Shaping a nanobody against a DUF6883 domain-containing protein

A proline set within a strand is the most distinctive residue of the site considered here, on a DUF6883 domain-containing protein from a Solirubrobacterales bacterium. Its ring offers a nonpolar surface, with isoleucine and valine nearby and serines and arginines elsewhere in the site. The binder is a 122-residue nanobody, and both chains are numbered sequentially, without an antibody numbering scheme. Structures and binding outcomes alike are computed, with no experiment behind them.

Target sequence: MAWPPKIGELLPRAEDAYGVHEKLAGYSLNLDHPGPGKKAEGFARVLAITAEDLAHVAEVLLRGIRTTSVSRVRSAGQYGFHCEVIVPVRGLRDRADRVASVLTAWQIRHDGDPPRLITAYIVSRVE

Starting nanobody: QVQLVESGGGLVQAGGSLRLSCAASGSTSNIFRVGWYRQAPGKQRELVAVIINGRLANYADSVEGRSTISSDNAKNTVYLQLSSLKPEDTAVYYCNAQVLRLDPDLTLEDYWGQGTQVTVSS

The predicted pose of the binder on its target:
Amino acid sequence: MAWPPKIGELLPRAEDAYGVHEKLAGYSLNLDHPGPGKKAEGFARVLAITAEDLAHVAEVLLRGIRTTSVSRVRSAGQYGFHCEVIVPVRGLRDRADRVASVLTAWQIRHDGDPPRLITAYIVSRVE
Amino acid sequence: QVQLVESGGGLVQAGGSLRLSCAASGSTSNIFRVGWYRQAPGKQRELVAVIINGRLANYADSVEGRSTISSDNAKNTVYLQLSSLKPEDTAVYYCNAQVLRLDPDLTLEDYWGQGTQVTVSS
């Protein structure tokens, strides 16, 4: 198993990825969070995905990172590496005909550790 | 069905430049990711550069600062510009495309070209 993570390879231990429900609930799908980028507004406007869809989105992202390779790796010092995986995600309800690229960022602190979700947000529509 | 044809390889002196082309034909409207890979004799194939959704580009450390991946959507062609070439860049370069199927699971299907040889002499 290669260390450090490399672009073009699958995220190490993607099947054991964690922290997804917490991050989605607290930040990425939380319309009341004052954080940067207003990620929840993007999910709602572009894909009709809101906090009520948390379990669905978590499943889609967790499935996507197992088949989509890492597109960027950055050293995070004592926190190991931050890896980006961009996952296509279909909209819901009246947006079910849309697909968007969702950036997911993961922290892996040590060789052999499972990845922890840092953030997820829409970067573009697929067209 | 998507077909990929690489071109632009050849023999070049160290310090030189090449532009590789990956031309896509067939059902090309849903190409999600195009990656350039290379494989030198006796080594594992490695990603060199990737472009996602025709606009989000990233590079392997070994070529960062000396390469540029770009897309010309009107021609269904992705380019890899390599400069400041070194003998260790000698390899067969392969184009890979992931095509998005608009099924409920958003399946990504991989297609590969046959490769183009790049040889860098000292």

At the outset, the proline, target Pro88, meets Phe32 of the binder's CDR1 and Leu100 and Leu106 of its CDR3. CDR2 lies against target Ser71, Arg72, Ile86, Val123 and Ser124, while framework Leu47 rests on target Ile7 and Gly8. Each mutant is made from the running best, initially this design, and compared with it.

Predicted affinity following N58G turns out higher. In CDR2, Asn58 lies against target Ser71 and Arg72 and hydrogen bonds to the Ser71 backbone, whereas glycine merely grazes target Ile7 and Ser71. Binder Leu56 gains contact with target Ile86, and binder Arg33 loses its hydrogen bond to target Ser69. Removing the side chain may let CDR2 settle more comfortably. This mutant becomes the running best.

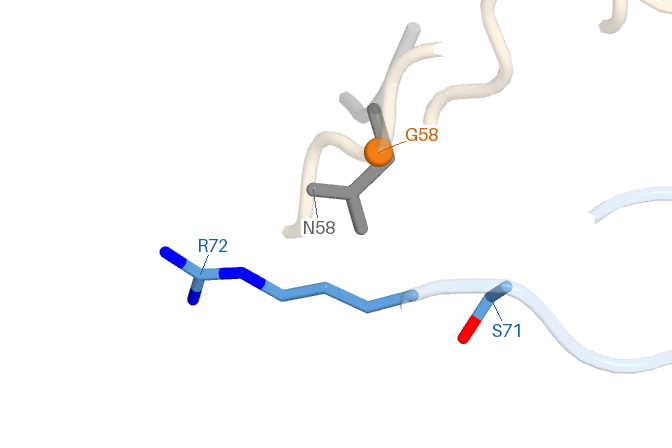
N58G beside target Ser71 and Arg72, with the old side chain in gray, the new residue in orange and target residues in blue. Throughout, dashed lines are the polar contacts of just the one model drawn; some don't hold up in repeat predictions, and the text doesn't count them.

When N53F is modelled, the complex is strongly destabilized. In the running best, Asn53 of CDR2 hydrogen bonds to target Ser101, Ser124 and the backbone of Arg125. With phenylalanine, no reliable binding arrangement emerges, plausibly because a bulky ring cannot satisfy these polar partners. Asparagine stays.

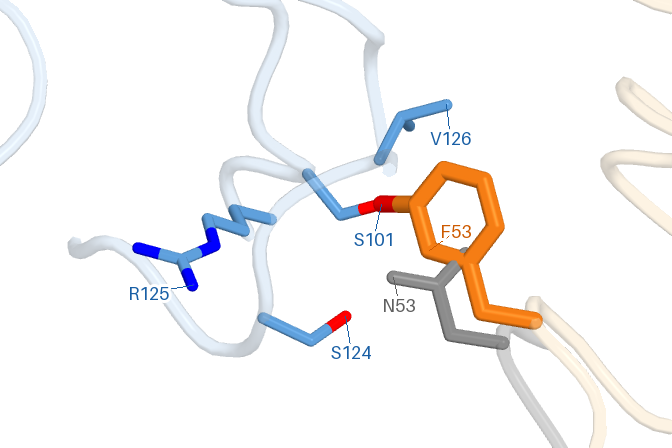
N53F with target Ser101, Ser124, Arg125 and Val126.

Binding-wise, R33K+L100S is predicted to be severely impaired. Arg33 of CDR1 only brushes target Gly8 and Ser69, but Leu100 of CDR3 covers target Pro88, Val99 and Val126. The mutant cannot be placed with confidence and is dropped. Loss of the leucine's nonpolar surface is the likelier cause, although the two changes are not separated.

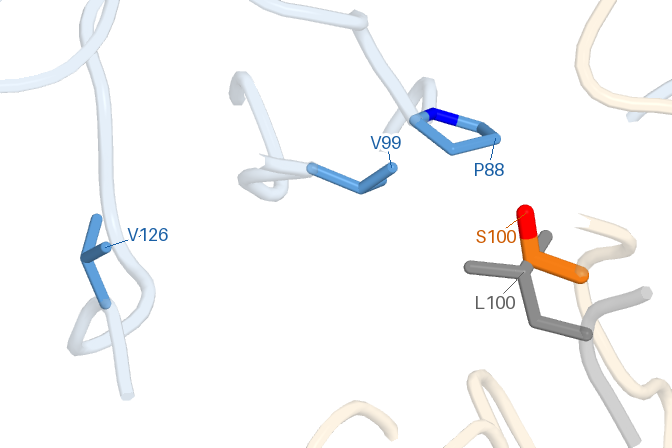
L100S with target Pro88, Val99 and Val126.

For L102V+L106Y, both in CDR3, the computed consequence is that binding worsens greatly. The Leu102 backbone hydrogen bonds to target Arg90, and Leu106 nestles against target Pro88, Val89, Arg90 and Val99. The mutant has no dependable pose and is discarded. Valine could in principle keep a backbone bond, so suspicion falls on the larger, more polar tyrosine.

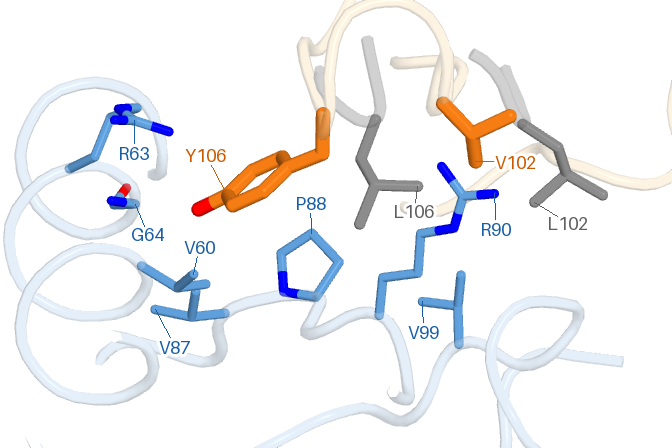
L102V+L106Y with target residues including Val87, Pro88, Arg90 and Val99.

For the modelled complex, V50K is a sharply affinity-reducing change. Val50 of CDR2 sits against target Ser71, and with lysine there the binder's position becomes uncertain. A long, charged chain probably fits poorly in a space occupied by a compact nonpolar one, and valine is retained.

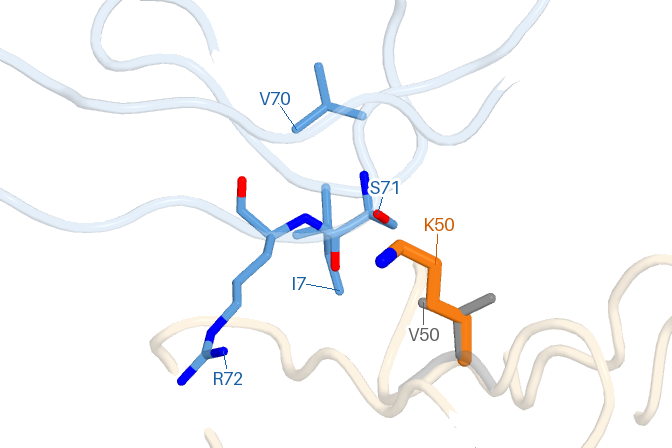
V50K, overlaid on the earlier design's pose, with target Ile7, Val70, Ser71 and Arg72.

Following N30Y+R55E, predicted binding is reduced. In CDR1, Asn30 scarcely reaches target Glu127, whereas tyrosine lies against it and forms a hydrogen bond. In CDR2, Glu55 bonds to target Ser124 in place of the arginine's bond to the target Val123 backbone. Binder Arg33 regains target Ser69, but binder Asn53 and Leu100 lose target Ser101 and Val99, respectively. Those losses may outweigh the gains, and neither change is kept.

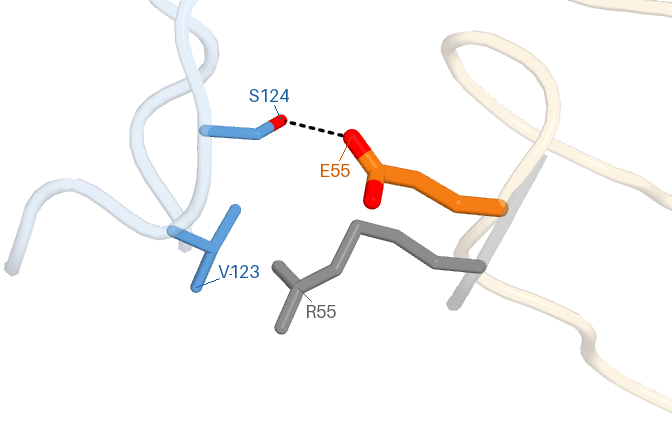
R55E with target Val123 and Ser124.

Computed affinity following I52K turns out far lower. Ile52 of CDR2 makes a hydrophobic contact with target Ile86, and the lysine mutant yields no trustworthy complex. The likely cost is burying a charge against a nonpolar partner, so isoleucine remains.

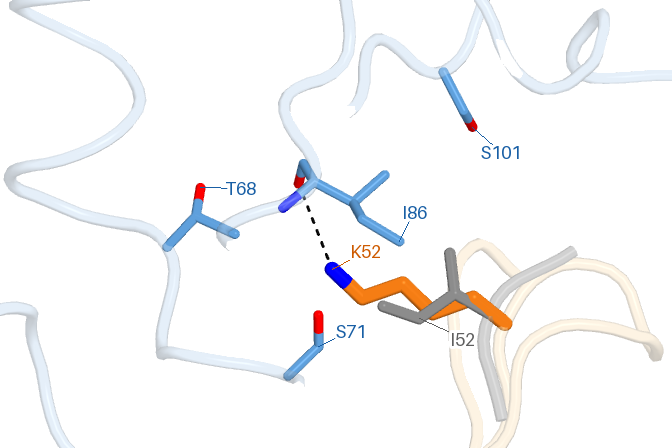
I52K with target Thr68, Ser71, Ile86 and Ser101.

When R33S+L106A is modelled, the complex is greatly destabilized. Binder Ser33 makes no lasting contact, and Ala106 keeps target Pro88 but gives up Val89, Arg90 and Val99. The nanobody shifts, and its Phe32, Val50 and Ala60 part from target Ile86, Ser71 and Ile7, respectively. The leucine may help hold the whole binder in register, though a pair of changes cannot establish this. Both are set aside.

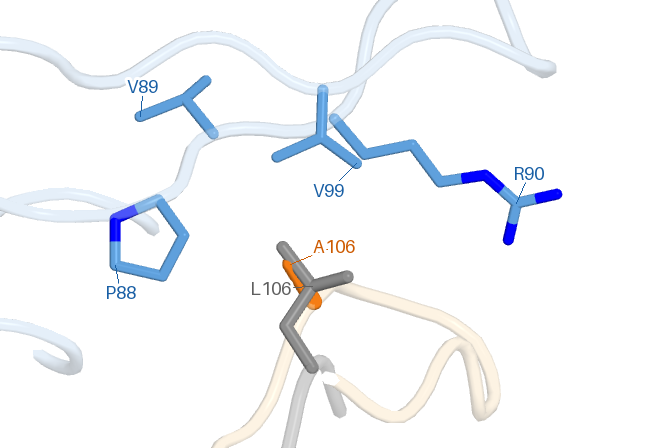
L106A with target Pro88, Val89, Arg90 and Val99.

In terms of predicted binding, L106P is heavily impaired. Of the leucine's target partners, proline retains only Arg90. Binder Leu102 now touches target Val99, and binder Arg33 and the Pro104 backbone bond to target Ser69 and Arg90, respectively. However, binder Val50, Asn53 and Ala60 lose their respective contacts with target Ser71, Ser101 and Ile7. Scattered gains apparently cannot replace a well-covered hydrophobic patch, and the running best stands.

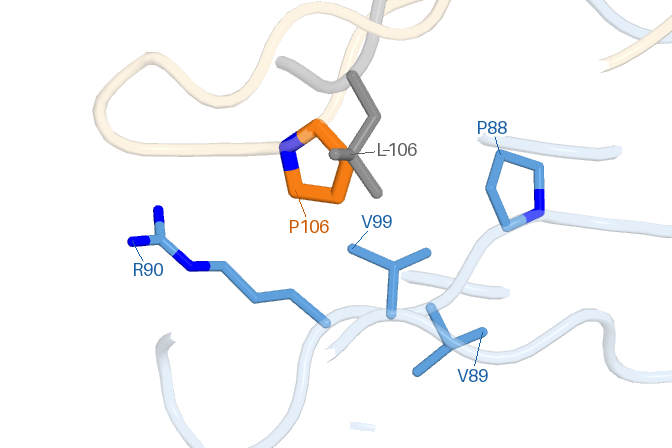
L106P with target Pro88, Val89, Arg90 and Val99.

With N53E+G58H, both in CDR2, modelled binding worsens markedly. Glu53 still bonds to target Ser101 and Ser124 but no longer to the Arg125 backbone, while His58 restores contact with target Ser71 and Arg72. Binder Phe32, Leu56 and Ala60 lose target Val126, Ile86 and Ile7, respectively. Renewed bulk at position 58 may undo the benefit of glycine, though the new charge could also contribute. The pair is rejected.

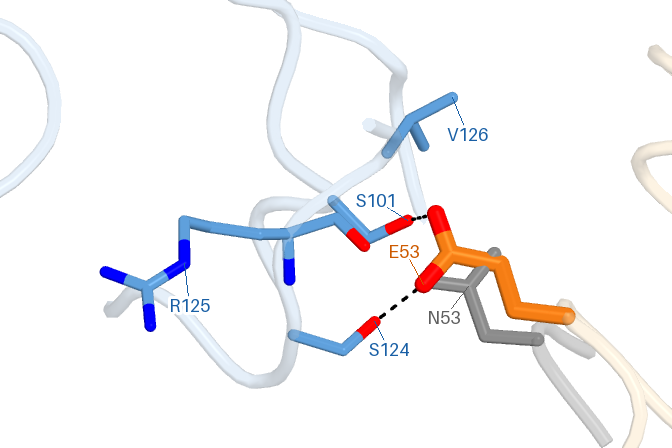
N53E with target Ser101, Ser124, Arg125 and Val126.

For the binder in complex with the target, R55Y+A57T is predicted to be affinity-enhancing. In CDR2, Tyr55 preserves the arginine's hydrogen bond to the target Val123 backbone, and Thr57 lightly touches target Arg72, where alanine has no stable contact. Binder Phe32 loses target Val126. These small differences do not explain the gain, and neither change can be credited alone. Both enter the running best.

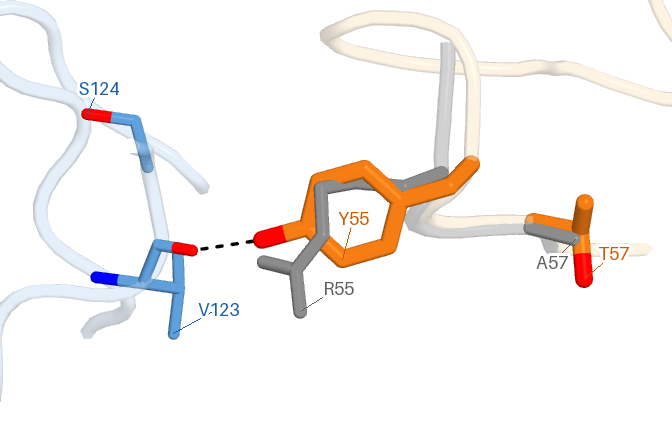
R55Y+A57T with target Val123 and Ser124.

Following L106G, computed binding is drastically reduced. Glycine removes the CDR3 side chain that spans target Pro88, Val89, Arg90 and Val99, and no convincing pose remains. Lost packing and a more flexible loop may both matter, and the change is not kept.

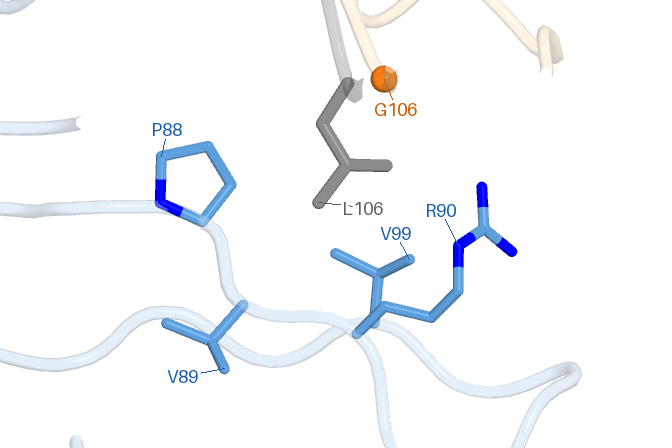
L106G, overlaid on the earlier design's pose, with target Pro88, Val89, Arg90 and Val99.

Expected affinity following L100R turns out much lower. Binder Leu100 rests on target Pro88 and Val99, which offer nothing to balance a charge, and the arginine mutant cannot be positioned reliably. It is dropped. Together with the earlier serine mutant, it suggests that this CDR3 position needs a nonpolar side chain.

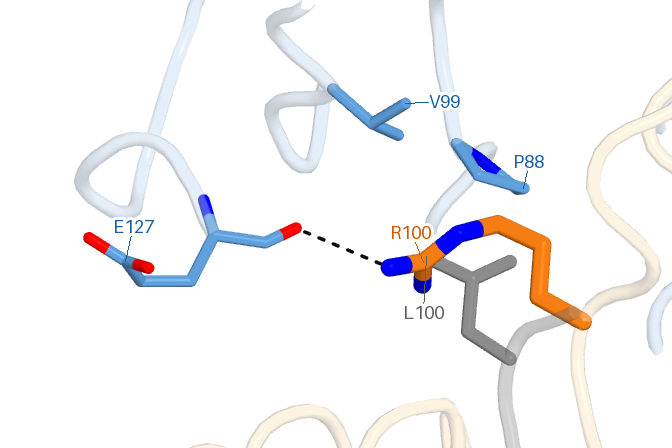
L100R with target Pro88, Val99 and Glu127.

When G58T+Y59W is modelled, the complex is severely destabilized. Gly58 and Tyr59 of CDR2 each just skim target Ile7 and Ser71, yet enlarging both leaves the binding mode unresolved. Crowding would agree with the other results at position 58, but the tryptophan may be responsible too. Neither is carried forward.

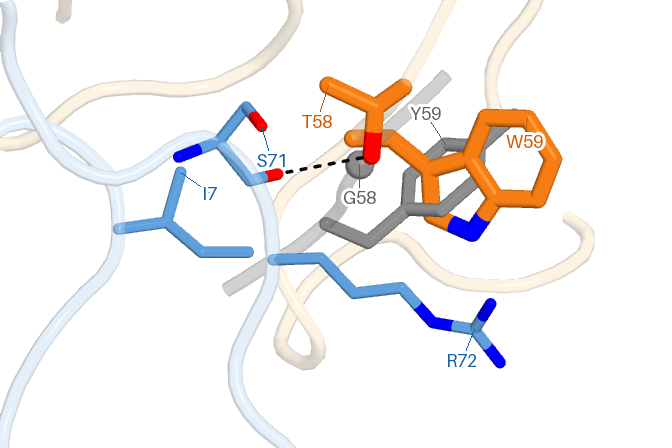
G58T+Y59W with target Ile7, Ser71 and Arg72.

Binding-wise, L106K is predicted to be greatly impaired. The leucine's packing against target Pro88, Val89, Arg90 and Val99 gives way to an uncertain pose. Lysine has ample length, but it is unbranched and would bring a positive charge to a nonpolar patch beside an arginine, which probably disfavors it. The running best is unchanged.

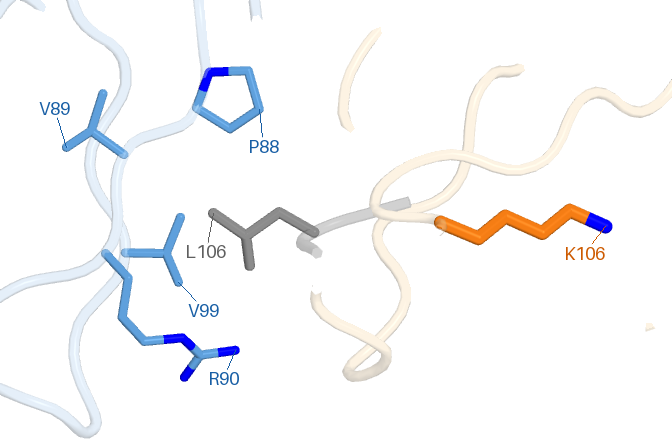
L106K, overlaid on the earlier design's pose, with target Pro88, Val89, Arg90 and Val99.

For L106I, the computed consequence is that binding improves. Isoleucine keeps all of the leucine's target partners, while neighboring CDR3 contacts rearrange. The backbone hydrogen bonds from binder Leu102 and Asp103 to target Arg90 give way to one from binder Pro104, and Leu102 now leans on that arginine. Branching closer to the backbone may seat the loop better while preserving hydrophobic bulk. This mutant becomes the running best.

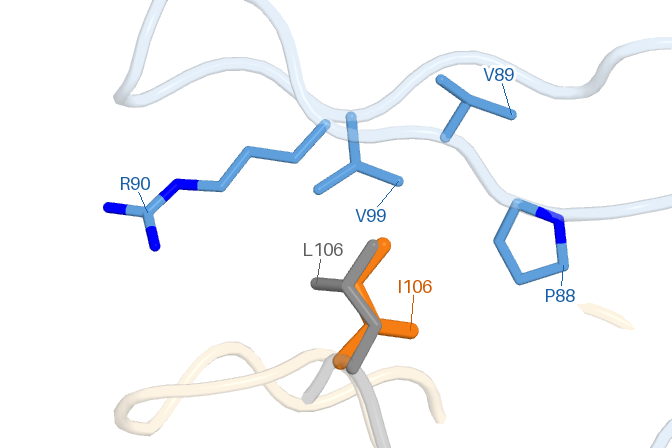
L106I with target Pro88, Val89, Arg90 and Val99.

For the modelled complex, D110N is a roughly affinity-neutral change. Neither aspartate nor asparagine at this CDR3 position makes persistent contact with the target, which probably explains why the charge matters little. The change is not adopted.

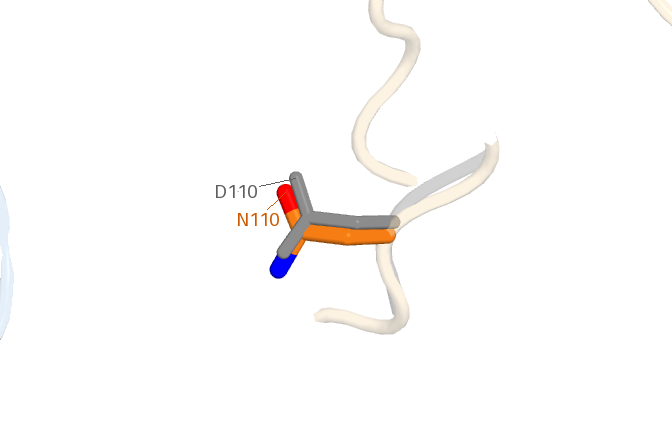
D110N, with no target residue near enough to be drawn.

The best design overall is therefore N58G+R55Y+A57T+L106I. It is predicted to bind far better than the starting nanobody, and its interface is modelled with confidence.

Final nanobody: QVQLVESGGGLVQAGGSLRLSCAASGSTSNIFRVGWYRQAPGKQRELVAVIINGYLTGYADSVEGRSTISSDNAKNTVYLQLSSLKPEDTAVYYCNAQVLRLDPDITLEDYWGQGTQVTVSS

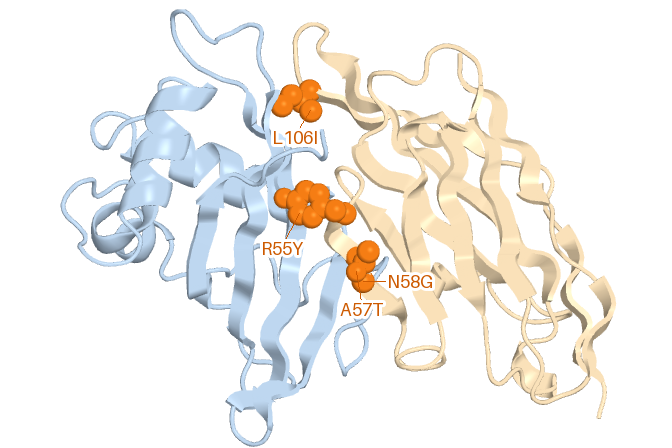
The whole final complex, with the target in pale blue, the binder in pale orange and side chains that differ from the start as orange spheres.

The predictions favor, above all, aliphatic cover for the target surface around Pro88 and Val99. Binder position 106 does best with isoleucine, followed by leucine, while mutants carrying glycine, alanine, proline, lysine or tyrosine there fare far worse, the alanine and tyrosine alongside other changes. Binder Leu100, Leu102 and Phe32 complete this cover, and the Pro104 backbone bonds to target Arg90.

In CDR2, they favor nonpolar Val50 and Ile52 against target Ser71 and Ile86, and a small polar Asn53, which in the final model bonds to target Ser101 and pairs backbone to backbone with target Val126. Glycine is preferred at binder position 58. Binder Tyr55 and Thr57 are supported only as a pair, with the tyrosine finally lying against target Ser124 and Val126. Binder Leu56 meets target Val123, and framework Leu47 and Ala60 meet target Ile7, though these binder positions are not varied. The changes to avoid are positive charges at binder positions 50, 52, 100 and 106, a phenyl ring at 53 and added bulk at 58, even where a larger side chain makes new contacts.